Q: What surface of the target does this binder cover?

A: It covers a mostly helical patch of YcgZ, a regulatory protein from Enterobacteriaceae, where hydrophobic side chains lie among charged and polar ones. The structures and binding outcomes here are all predictions, with no measurements behind them.

Q: The target sequence is: MLFIQQSPRYFAKANLPTQQETLGEIVTEILKDGRNLSRKSLCAKLLCRLEHATGEEEQKHYNALIGLLFE

The starting antibody Fv is: VH: QVQLQQSGPRLVRPSQTLSLTCAISGDSVDNLLVSWSWIRQSPSRGLEWLGRTRFGDDVKNDYAVSVKSRITVNPDTSRNQFTLQLNSVTPEDTALYYCARMSRVSVPGLIFAFAYWGQGTLVTVSS VL: QSALTQPASVSGSPGQSITISCTGTSSAGVDLNTANWYQQHPDKAPKVLLYEVSKRPSGVSSRFSGSKSGNTASLTISGLQAEDQADYHCSSRLSRFTWVFGGGTKLTVL

Here is the predicted structure of the unmutated complex.
């Protein structure tokens, strides 16, 4: 599987979802739970994911998404 | 702006429960983006984080291992405050007690630190 | 014992720079990316000087700077002034859900 591209950026970028992919997953989770979709329910889901994130890049990803909810 | 006002008894007898209240203005105790902590300070131990309460799907609490068996932190949304209960106190629990607010997130506009503190309550445990 | 070790005291003369260290014990597993620094004057609550290693809240002088290397976070105070005489505390996340403070450092400005 691992094609060793010599650029570290290529390898690291290929492992992260986009913001849209993560939000889409979270919206789907909220709707499957039968909950109203809102800034508050999105924030609660993102906080839960942030609490369980172990890697620095994953933590940055969820913090950035939470930051969008403040804008 | 956010202000934290503490109240509670200043003298507690050994084996009893230490109870303190922190009233919040300028924010809501159920704000999802923050947590509400109790921190104490003594000459022998310095600053010591005791525990916190935070809202998510449920109210959740996290406690320092050193006090986990004796501590409860409860929010009260109707009065916009949170409380500390520390059971079975001994003179070693004599300290200056603070409540504090910390952001749960690292985003622009929020300080990921204990940025808001109550005025402090010196609690003496003696008979 | 605290999972964060600070020197008990440091001193400096007006105009000088000093550095206060905050070192995680190897067994504690502290997350120094979340290192915070607090200044505390007598009879007052602690005040945030720095958070997330080096970020400075609005209103905090640029004389206060922070860094991290390996398992040590550092607070540097440049251009020491008499009003910098205070206690300085570091803190960091101990786990995902808990926090710890260092023992504190008393700064004397001579």
């Amino acid at each position: 599987m691992l094609f060793i591209q010599q650029s570290p950026r290529y390898f690291a970028k290929a492992n992260l979802p986009t913001q849209q992919e993560t939000l889409g997953e979270i919206v789907t989770e909220i709707l499957k739970d039968g909950r109203n979709l809102s800034r508050k329910s999105l924030c609660a889901k993102l906080l839960c994911r942030l609490e369980h994130a172990t890697g620095e890049e994953e933590q940055k990803h969820y913090n950035a998404l939470i930051g969008l909810l403040f804008e | 702006q956010v202000q934290l006002q503490q109240s509670g008894p200043r003298l507690v007898r050994p084996s009893q429960t230490l109870s303190l209240t922190c009233a919040i203005s300028g924010d809501s105790v159920d704000n999802l983006l923050v947590s509400w902590s109790w921190i104490r300070q003594s000459p022998s131990r310095g600053l010591e984080w005791l525990g916190r309460t935070r809202f998510g799907d449920d109210v959740k609490n996290d406690y320092a291992v050193s006090v986990k068996s004796r501590i409860t932190v409860n929010p009260d949304t109707s009065r916009n405050q949170f409380t500390l209960q520390l059971n079975s106190v001994t003179p070693e629990d004599t300290a200056l007690y603070y409540c504090a607010r910390m952001s749960r997130v690292s985003v622009p506009g929020l300080i990921f630190a204990f940025a808001y503190w109550g005025q402090g309550t010196l609690v003496t445990v003696s008979s | 014992q605290s999972a964060l070790t600070q020197p008990a005291s440091v001193s400096g003369s007006p105009g000088q720079s000093i550095t206060i260290s905050c070192t995680g014990t190897s067994s504690a597993g502290v997350d120094l990316n979340t290192a915070n620094w607090y200044q505390q004057h007598p009879d007052k609550a602690p005040k945030v000087l720095l958070y997330e290693v080096s970020k400075r809240p609005s209103g905090v002088s640029s004389r206060f700077s922070g860094s991290k290397s390996g398992n040590t976070a550092s607070l540097t105070i440049s251009g020491l002034q008499a009003e910098d005489q205070a206690d300085y505390h570091c803190s960091s996340r101990l786990s995902r859900f808990t926090w710890v403070f260092g023992g504190g450092t008393k700064l004397t400005v001579l």

HC and LC mark the binder's heavy and light chains, each numbered sequentially. In the first trial, could tyrosine in place of HC Arg104 give a tighter predicted hold?

A: No, the predicted hold is far looser. In CDR-H3, the arginine lies against target Leu47 and forms a salt bridge with target Glu51. Tyrosine cannot pair charges that way, and no reliable binding arrangement emerges. The start remains the working design.

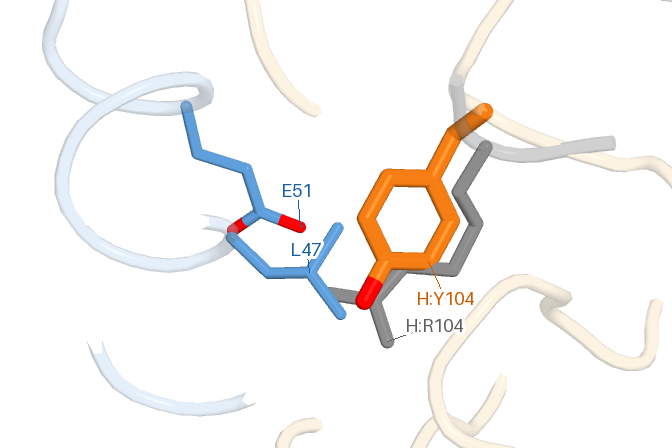
Tyrosine (orange) in place of HC Arg104 (gray), with target Leu47 and Glu51 in blue. Throughout, dashed lines are the polar contacts of just the one model drawn; a bond that most other predictions lack is treated as absent in the text.

Q: Is the target predicted to be bound less tightly with arginine in place of HC Phe112?

A: No, more tightly, and this becomes the working design. The CDR-H3 phenylalanine has no lasting contact with the target, whereas arginine hydrogen-bonds to target Gln59. LC Arg93 also gains a hydrogen bond to the backbone of target Ala53. A long polar side chain seems to suit this spot.

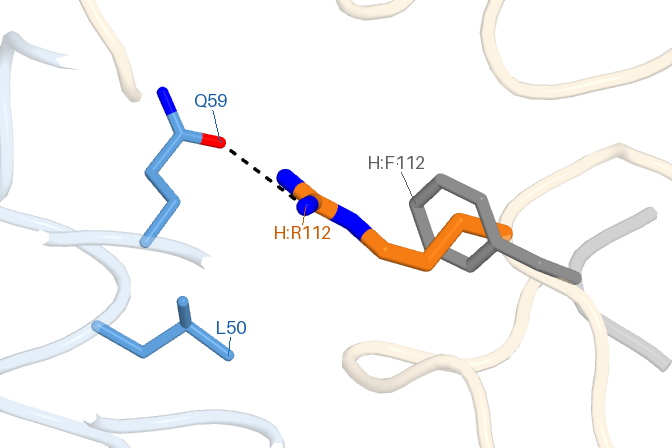
Arginine in place of HC Phe112, with target Leu50 and Gln59.

Q: Does lysine in place of LC Arg93 make a stronger predicted binder than the working design?

A: No, a roughly equivalent one, so arginine stays. Lysine keeps the charge in CDR-L3 but loses the bond to target Ala53. HC Arg112 also lets go of target Gln59, and LC Phe97 of target His52. The contacts do not explain why these losses cost so little.

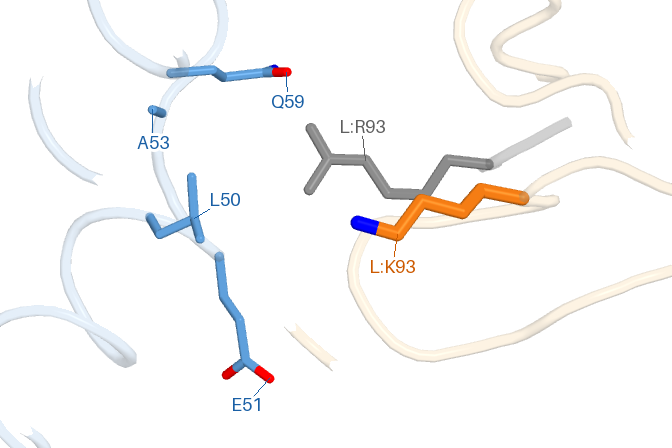
Lysine in place of LC Arg93, with target Leu50, Glu51, Ala53 and Gln59.

Q: Does asparagine in place of HC Arg52 help or hurt?

A: It hurts predicted binding and is dropped. In the working design, this CDR-H2 arginine forms a salt bridge with target Glu51, which the short, neutral asparagine does not reach. The bridge from HC Arg54 to that glutamate goes too, as do the hydrogen bonds from HC Arg112 and LC Arg93, suggesting that these contacts support one another.

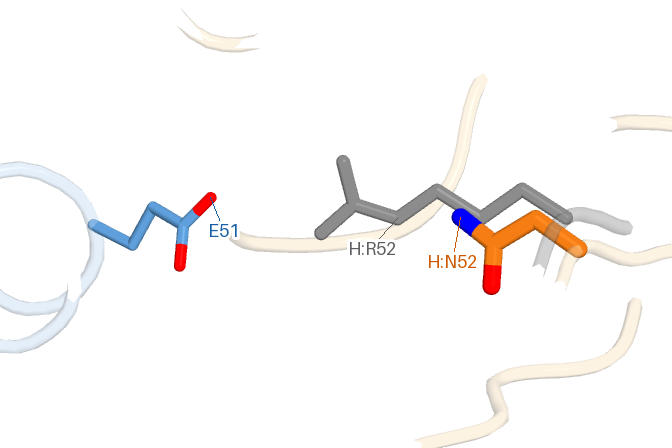
Asparagine in place of HC Arg52, with target Glu51.

Q: What would you expect phenylalanine in place of HC Arg104 to do to binding, if anything?

A: It is expected to weaken it greatly, so arginine stays. The complex cannot be modelled with confidence. Like tyrosine, phenylalanine might cover target Leu47, but a rigid, uncharged ring is probably a poor partner for target Glu51.

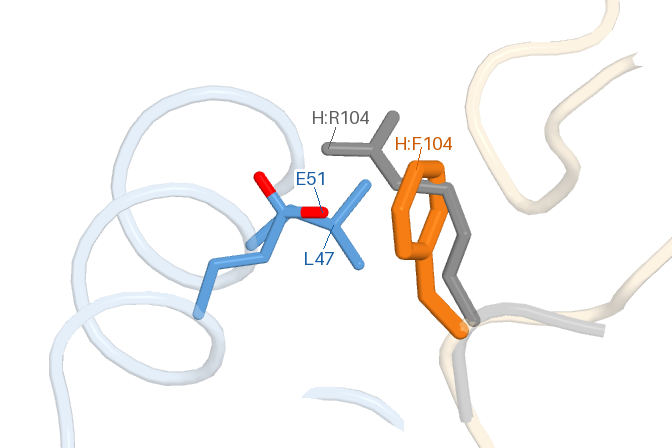
Phenylalanine in place of HC Arg104, with target Leu47 and Glu51.

Q: Could tyrosine in place of LC Arg96 tighten the modelled hold?

A: Yes, the modelled hold is tighter, and the mutation joins the working design. The CDR-L3 arginine rests against target Glu51 and His52 and hydrogen-bonds to the latter's backbone. Tyrosine gives up that bond but keeps the packing and extends it to target Thr54. Its broad ring may fit this surface better.

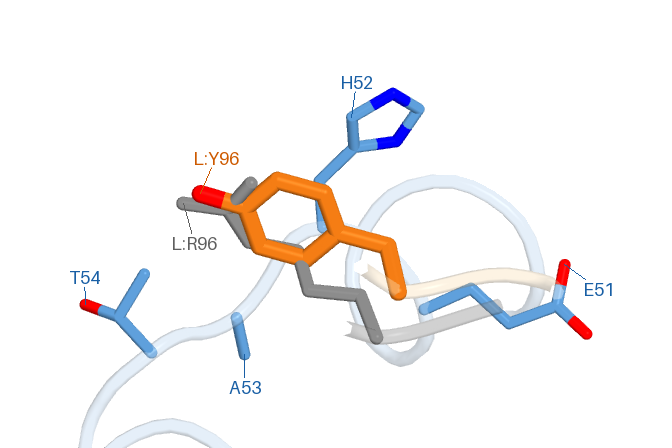
Tyrosine in place of LC Arg96, with target Glu51, His52, Ala53 and Thr54.

Q: Will predicted binding be less tight with proline in place of HC Arg112?

A: Yes, it is predicted to be less tight, and arginine is kept. Proline loses the hydrogen bond to target Gln59 and offers no stable contact in return. The bonds from LC Asp31 to target Gln59 and from LC Arg93 to target Ala53 also disappear. Proline has no hydrogen-bond donor and may also constrain the loop.

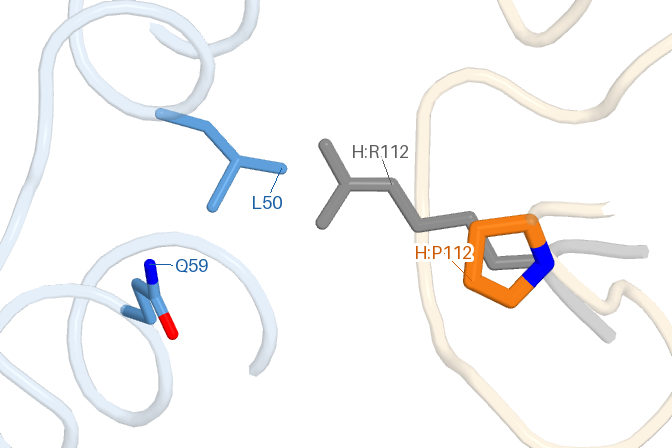
Proline in place of HC Arg112, with target Leu50 and Gln59.

Q: Is the variant with histidine in place of LC Asp31 computed to be a stronger binder?

A: No, it comes out about equal and is not adopted. The CDR-L1 aspartate hydrogen-bonds to target Gln59, while histidine only grazes target Thr54. The aspartate's bond therefore appears to contribute little.

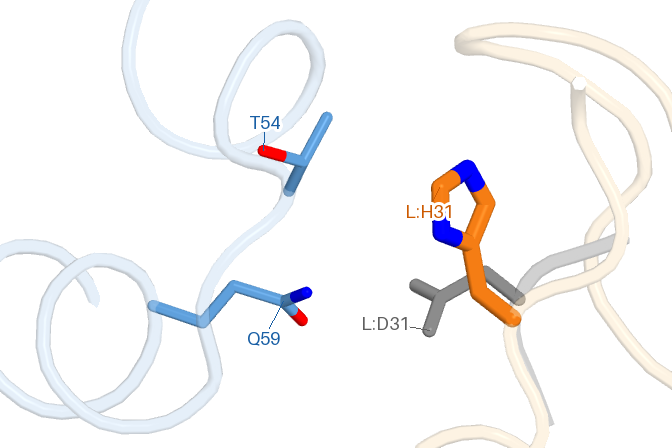
Histidine in place of LC Asp31, with target Thr54 and Gln59.

Q: Does phenylalanine in place of LC Arg93 help or hurt?

A: It hurts in the prediction, so the working design stands. Here the arginine hydrogen-bonds to the target backbone at Glu51 and Ala53, whereas the ring only leans on Glu51. HC Arg112 loses its bond to target Gln59, and LC Tyr96 parts from target His52 and Thr54. Since lysine is tolerated, a flexible, positive side chain may matter more than the backbone bonds themselves.

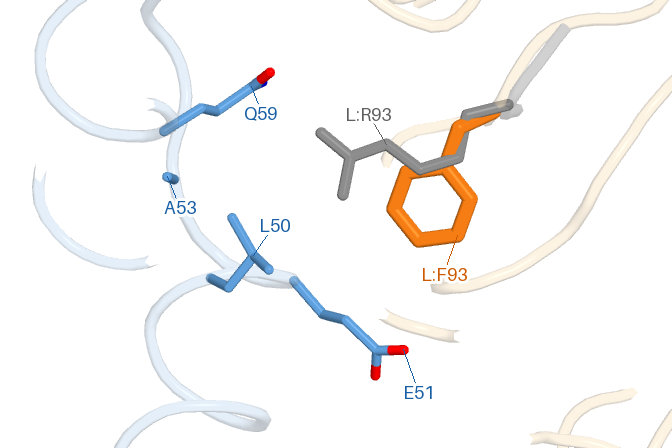
Phenylalanine in place of LC Arg93, with target Leu50, Glu51, Ala53 and Gln59.

Q: What effect on binding would you expect from glutamine in place of HC Leu33?

A: A large weakening is predicted, and leucine stays. This CDR-H1 residue sits against target Phe70, and with glutamine the binder has no dependable placement. A polar amide is probably a poor substitute for a hydrocarbon beside that aromatic ring.

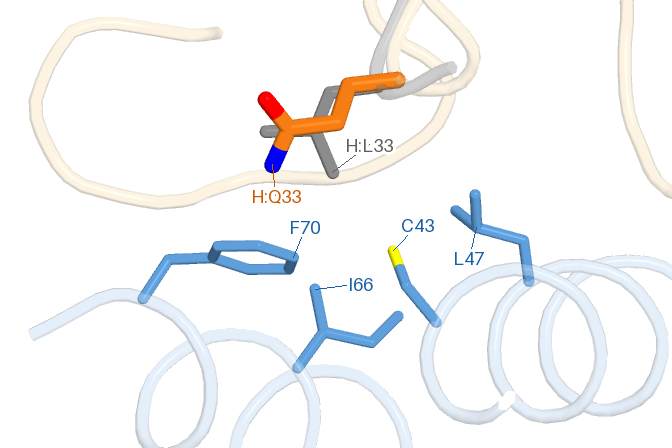
Glutamine in place of HC Leu33, with target Cys43, Leu47, Ile66 and Phe70.

Q: Could glutamate in place of HC Val105 give a tighter computed hold?

A: No, the computed hold is much looser, and the mutation is discarded. This CDR-H3 valine nestles against target Leu50 and Ile66. The variant yields no trustworthy complex, plausibly because a longer, charged side chain is costly to bury in a snug hydrophobic site.

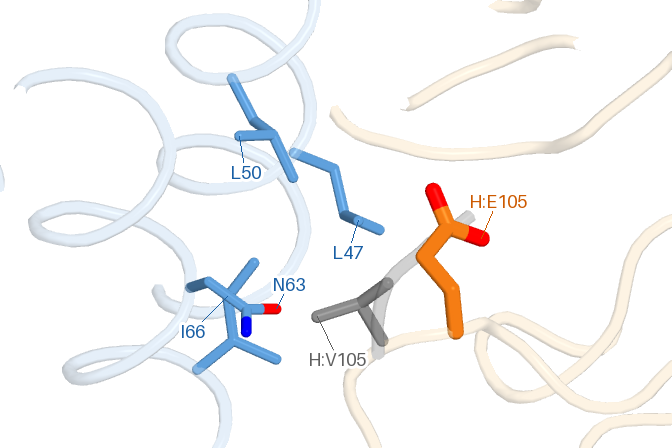
Glutamate in place of HC Val105, with target Leu47, Leu50, Asn63 and Ile66.

Q: Is the target expected to be held less tightly with leucine in place of HC Arg112?

A: Yes, far less tightly in the prediction, so arginine remains. Leucine cannot hydrogen-bond to target Gln59 and finds no steady partner. LC Asp31 also loses target Gln59, and LC Arg93 its bonds to the target backbone. Phenylalanine, proline and leucine all trail arginine, which suggests a preference for polarity, though the contacts do not fully explain the size of leucine's penalty.

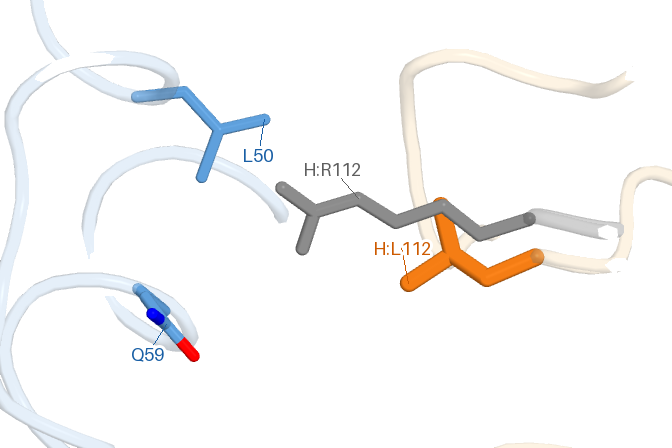
Leucine in place of HC Arg112, with target Leu50 and Gln59.

Q: Does leucine in place of LC Tyr96 give a stronger predicted binder?

A: No, a weaker one, and tyrosine is retained. Leucine keeps the contact with target His52 but not those with Glu51 and Thr54. LC Phe97 also separates from target Glu51, and LC Asp31 from target Gln59. Hydrophobicity alone seems insufficient without tyrosine's reach and flat face.

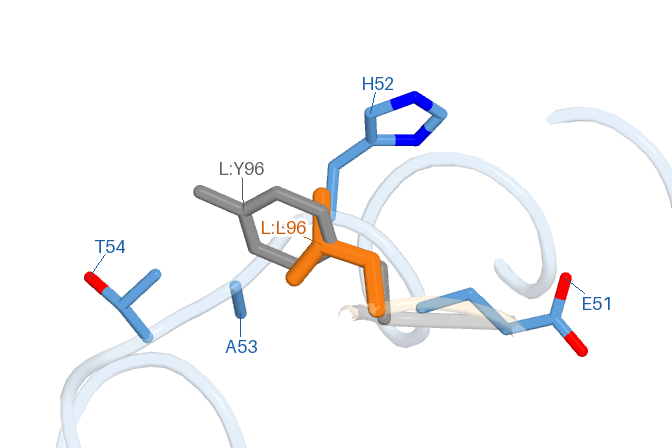
Leucine in place of LC Tyr96, with target Glu51, His52, Ala53 and Thr54.

Q: Does leucine in place of HC Val107 help or hurt?

A: It helps predicted binding and enters the working design. Going into this trial, the CDR-H3 valine only brushes target Asn63 and Gly67, while leucine settles onto Gly67. Glycine has no side chain and leaves a shallow hollow on a helix, which the longer leucine probably fills better.

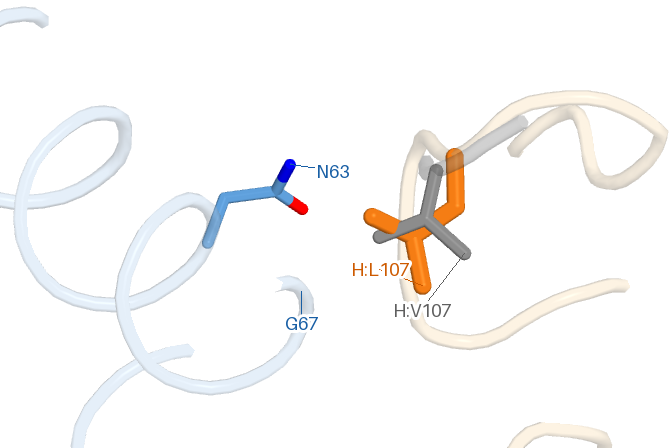
Leucine in place of HC Val107, with target Asn63 and Gly67.

Q: How would you expect glutamate in place of HC Arg104 to affect binding, if at all?

A: It is expected to weaken it, and arginine stays. The contact with target Leu47 is lost, and the salt bridge gives way to a negative charge near target Glu51, which likely repels it. The contacts do not explain why the aromatic replacements, made in earlier working designs, cost even more.

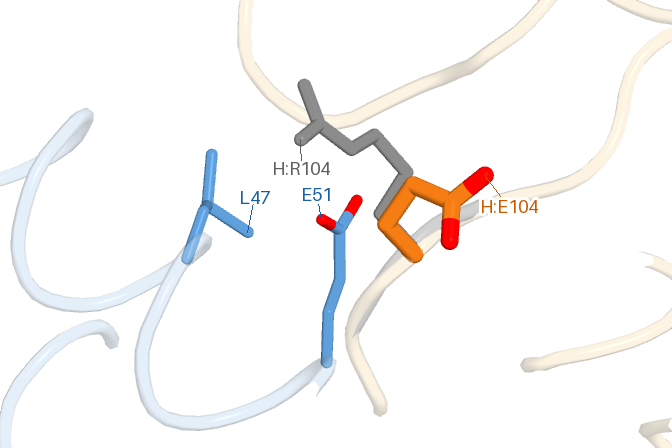
Glutamate in place of HC Arg104, with target Leu47 and Glu51.

Q: Could methionine in place of HC Leu32 tighten the predicted hold?

A: No, the predicted hold stays similar, and leucine is kept. From CDR-H1, leucine touches target Lys40 and Cys43, and methionine adds target Ala44 and Leu47. The wider contact brings no clear gain, perhaps because it means immobilizing a more flexible side chain.

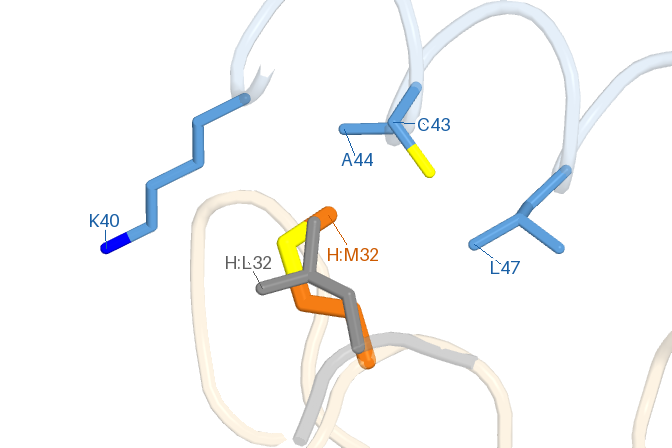
Methionine in place of HC Leu32, with target Lys40, Cys43, Ala44 and Leu47.

Q: Will modelled binding be less tight with tyrosine in place of HC Asp57?

A: No, it is modelled as about equally tight, and the working design is unchanged. The CDR-H2 aspartate forms a salt bridge with target Arg35, whereas tyrosine lies against target Arg35, Ser41 and Lys45. The new packing may roughly repay the lost charge pair.

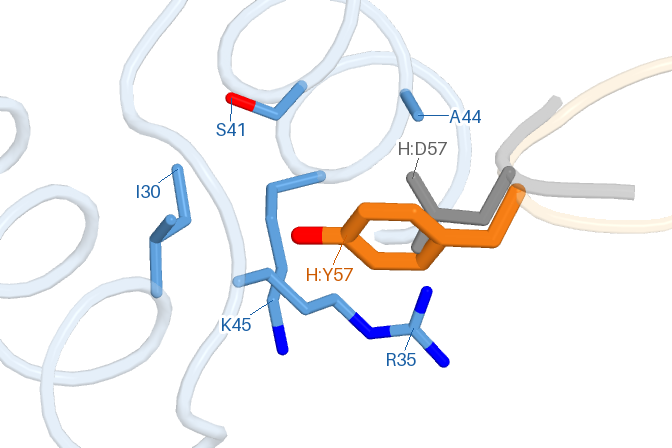
Tyrosine in place of HC Asp57, with target Ile30, Arg35, Ser41, Ala44 and Lys45.

Q: Is the variant with tryptophan in place of HC Val105 a stronger predicted binder than the working design?

A: No, it is predicted to be far weaker, so valine stays. Valine fits against target Ile66, while tryptophan leaves the binder's position uncertain. Together with the glutamate trial, this suggests a site that needs a side chain both small and nonpolar.

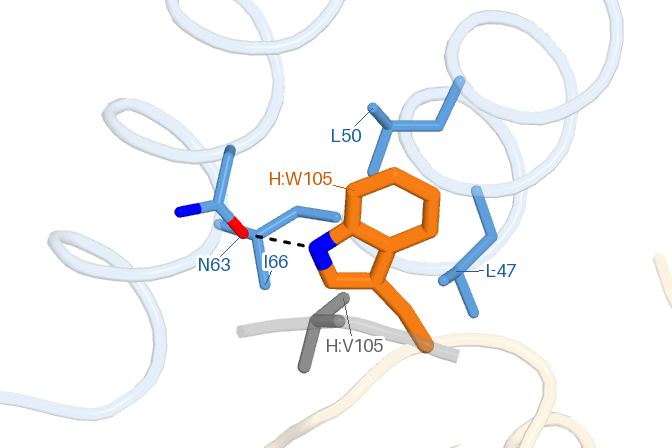
Tryptophan in place of HC Val105, with target Leu47, Leu50, Asn63 and Ile66.

Q: Which design comes out best overall?

A: It is the one with arginine in place of HC Phe112, tyrosine in place of LC Arg96 and leucine in place of HC Val107. It is predicted to bind far better than the start, with moderate confidence in the modelled interface.

Its sequence is: VH: QVQLQQSGPRLVRPSQTLSLTCAISGDSVDNLLVSWSWIRQSPSRGLEWLGRTRFGDDVKNDYAVSVKSRITVNPDTSRNQFTLQLNSVTPEDTALYYCARMSRVSLPGLIRAFAYWGQGTLVTVSS VL: QSALTQPASVSGSPGQSITISCTGTSSAGVDLNTANWYQQHPDKAPKVLLYEVSKRPSGVSSRFSGSKSGNTASLTISGLQAEDQADYHCSSRLSYFTWVFGGGTKLTVL

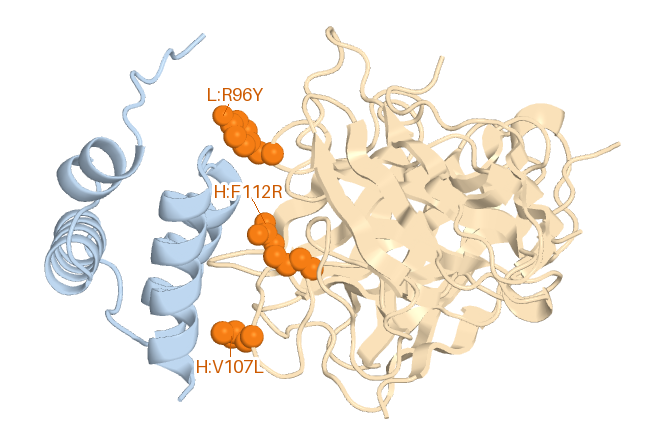
The whole final complex, with the target in pale blue, the binder in pale orange and the side chains that differ from the start as orange spheres.

Q: What does this target want from a binder?

A: The predictions favor positive charge around target Glu51, supplied by HC Arg52, Arg54 and Arg104. They also favor arginine at HC 112 facing target Gln59, arginine or lysine at LC 93, and tyrosine at LC 96, spread over target Glu51, His52 and Thr54 beside LC Phe97.

On the hydrophobic surface, they favor aliphatic side chains of matching size: HC Leu33 on target Phe70, HC Val105 on target Ile66 and HC Leu107 over target Gly67. HC 32, HC 57 and LC 31 look more forgiving, though each is judged on a single alternative.

They argue against removing the positive charge at HC 52 or HC 104, and against nonpolar residues at HC 112, phenylalanine at LC 93, leucine at LC 96, a polar amide at HC 33, and negative charge or bulk at HC 105.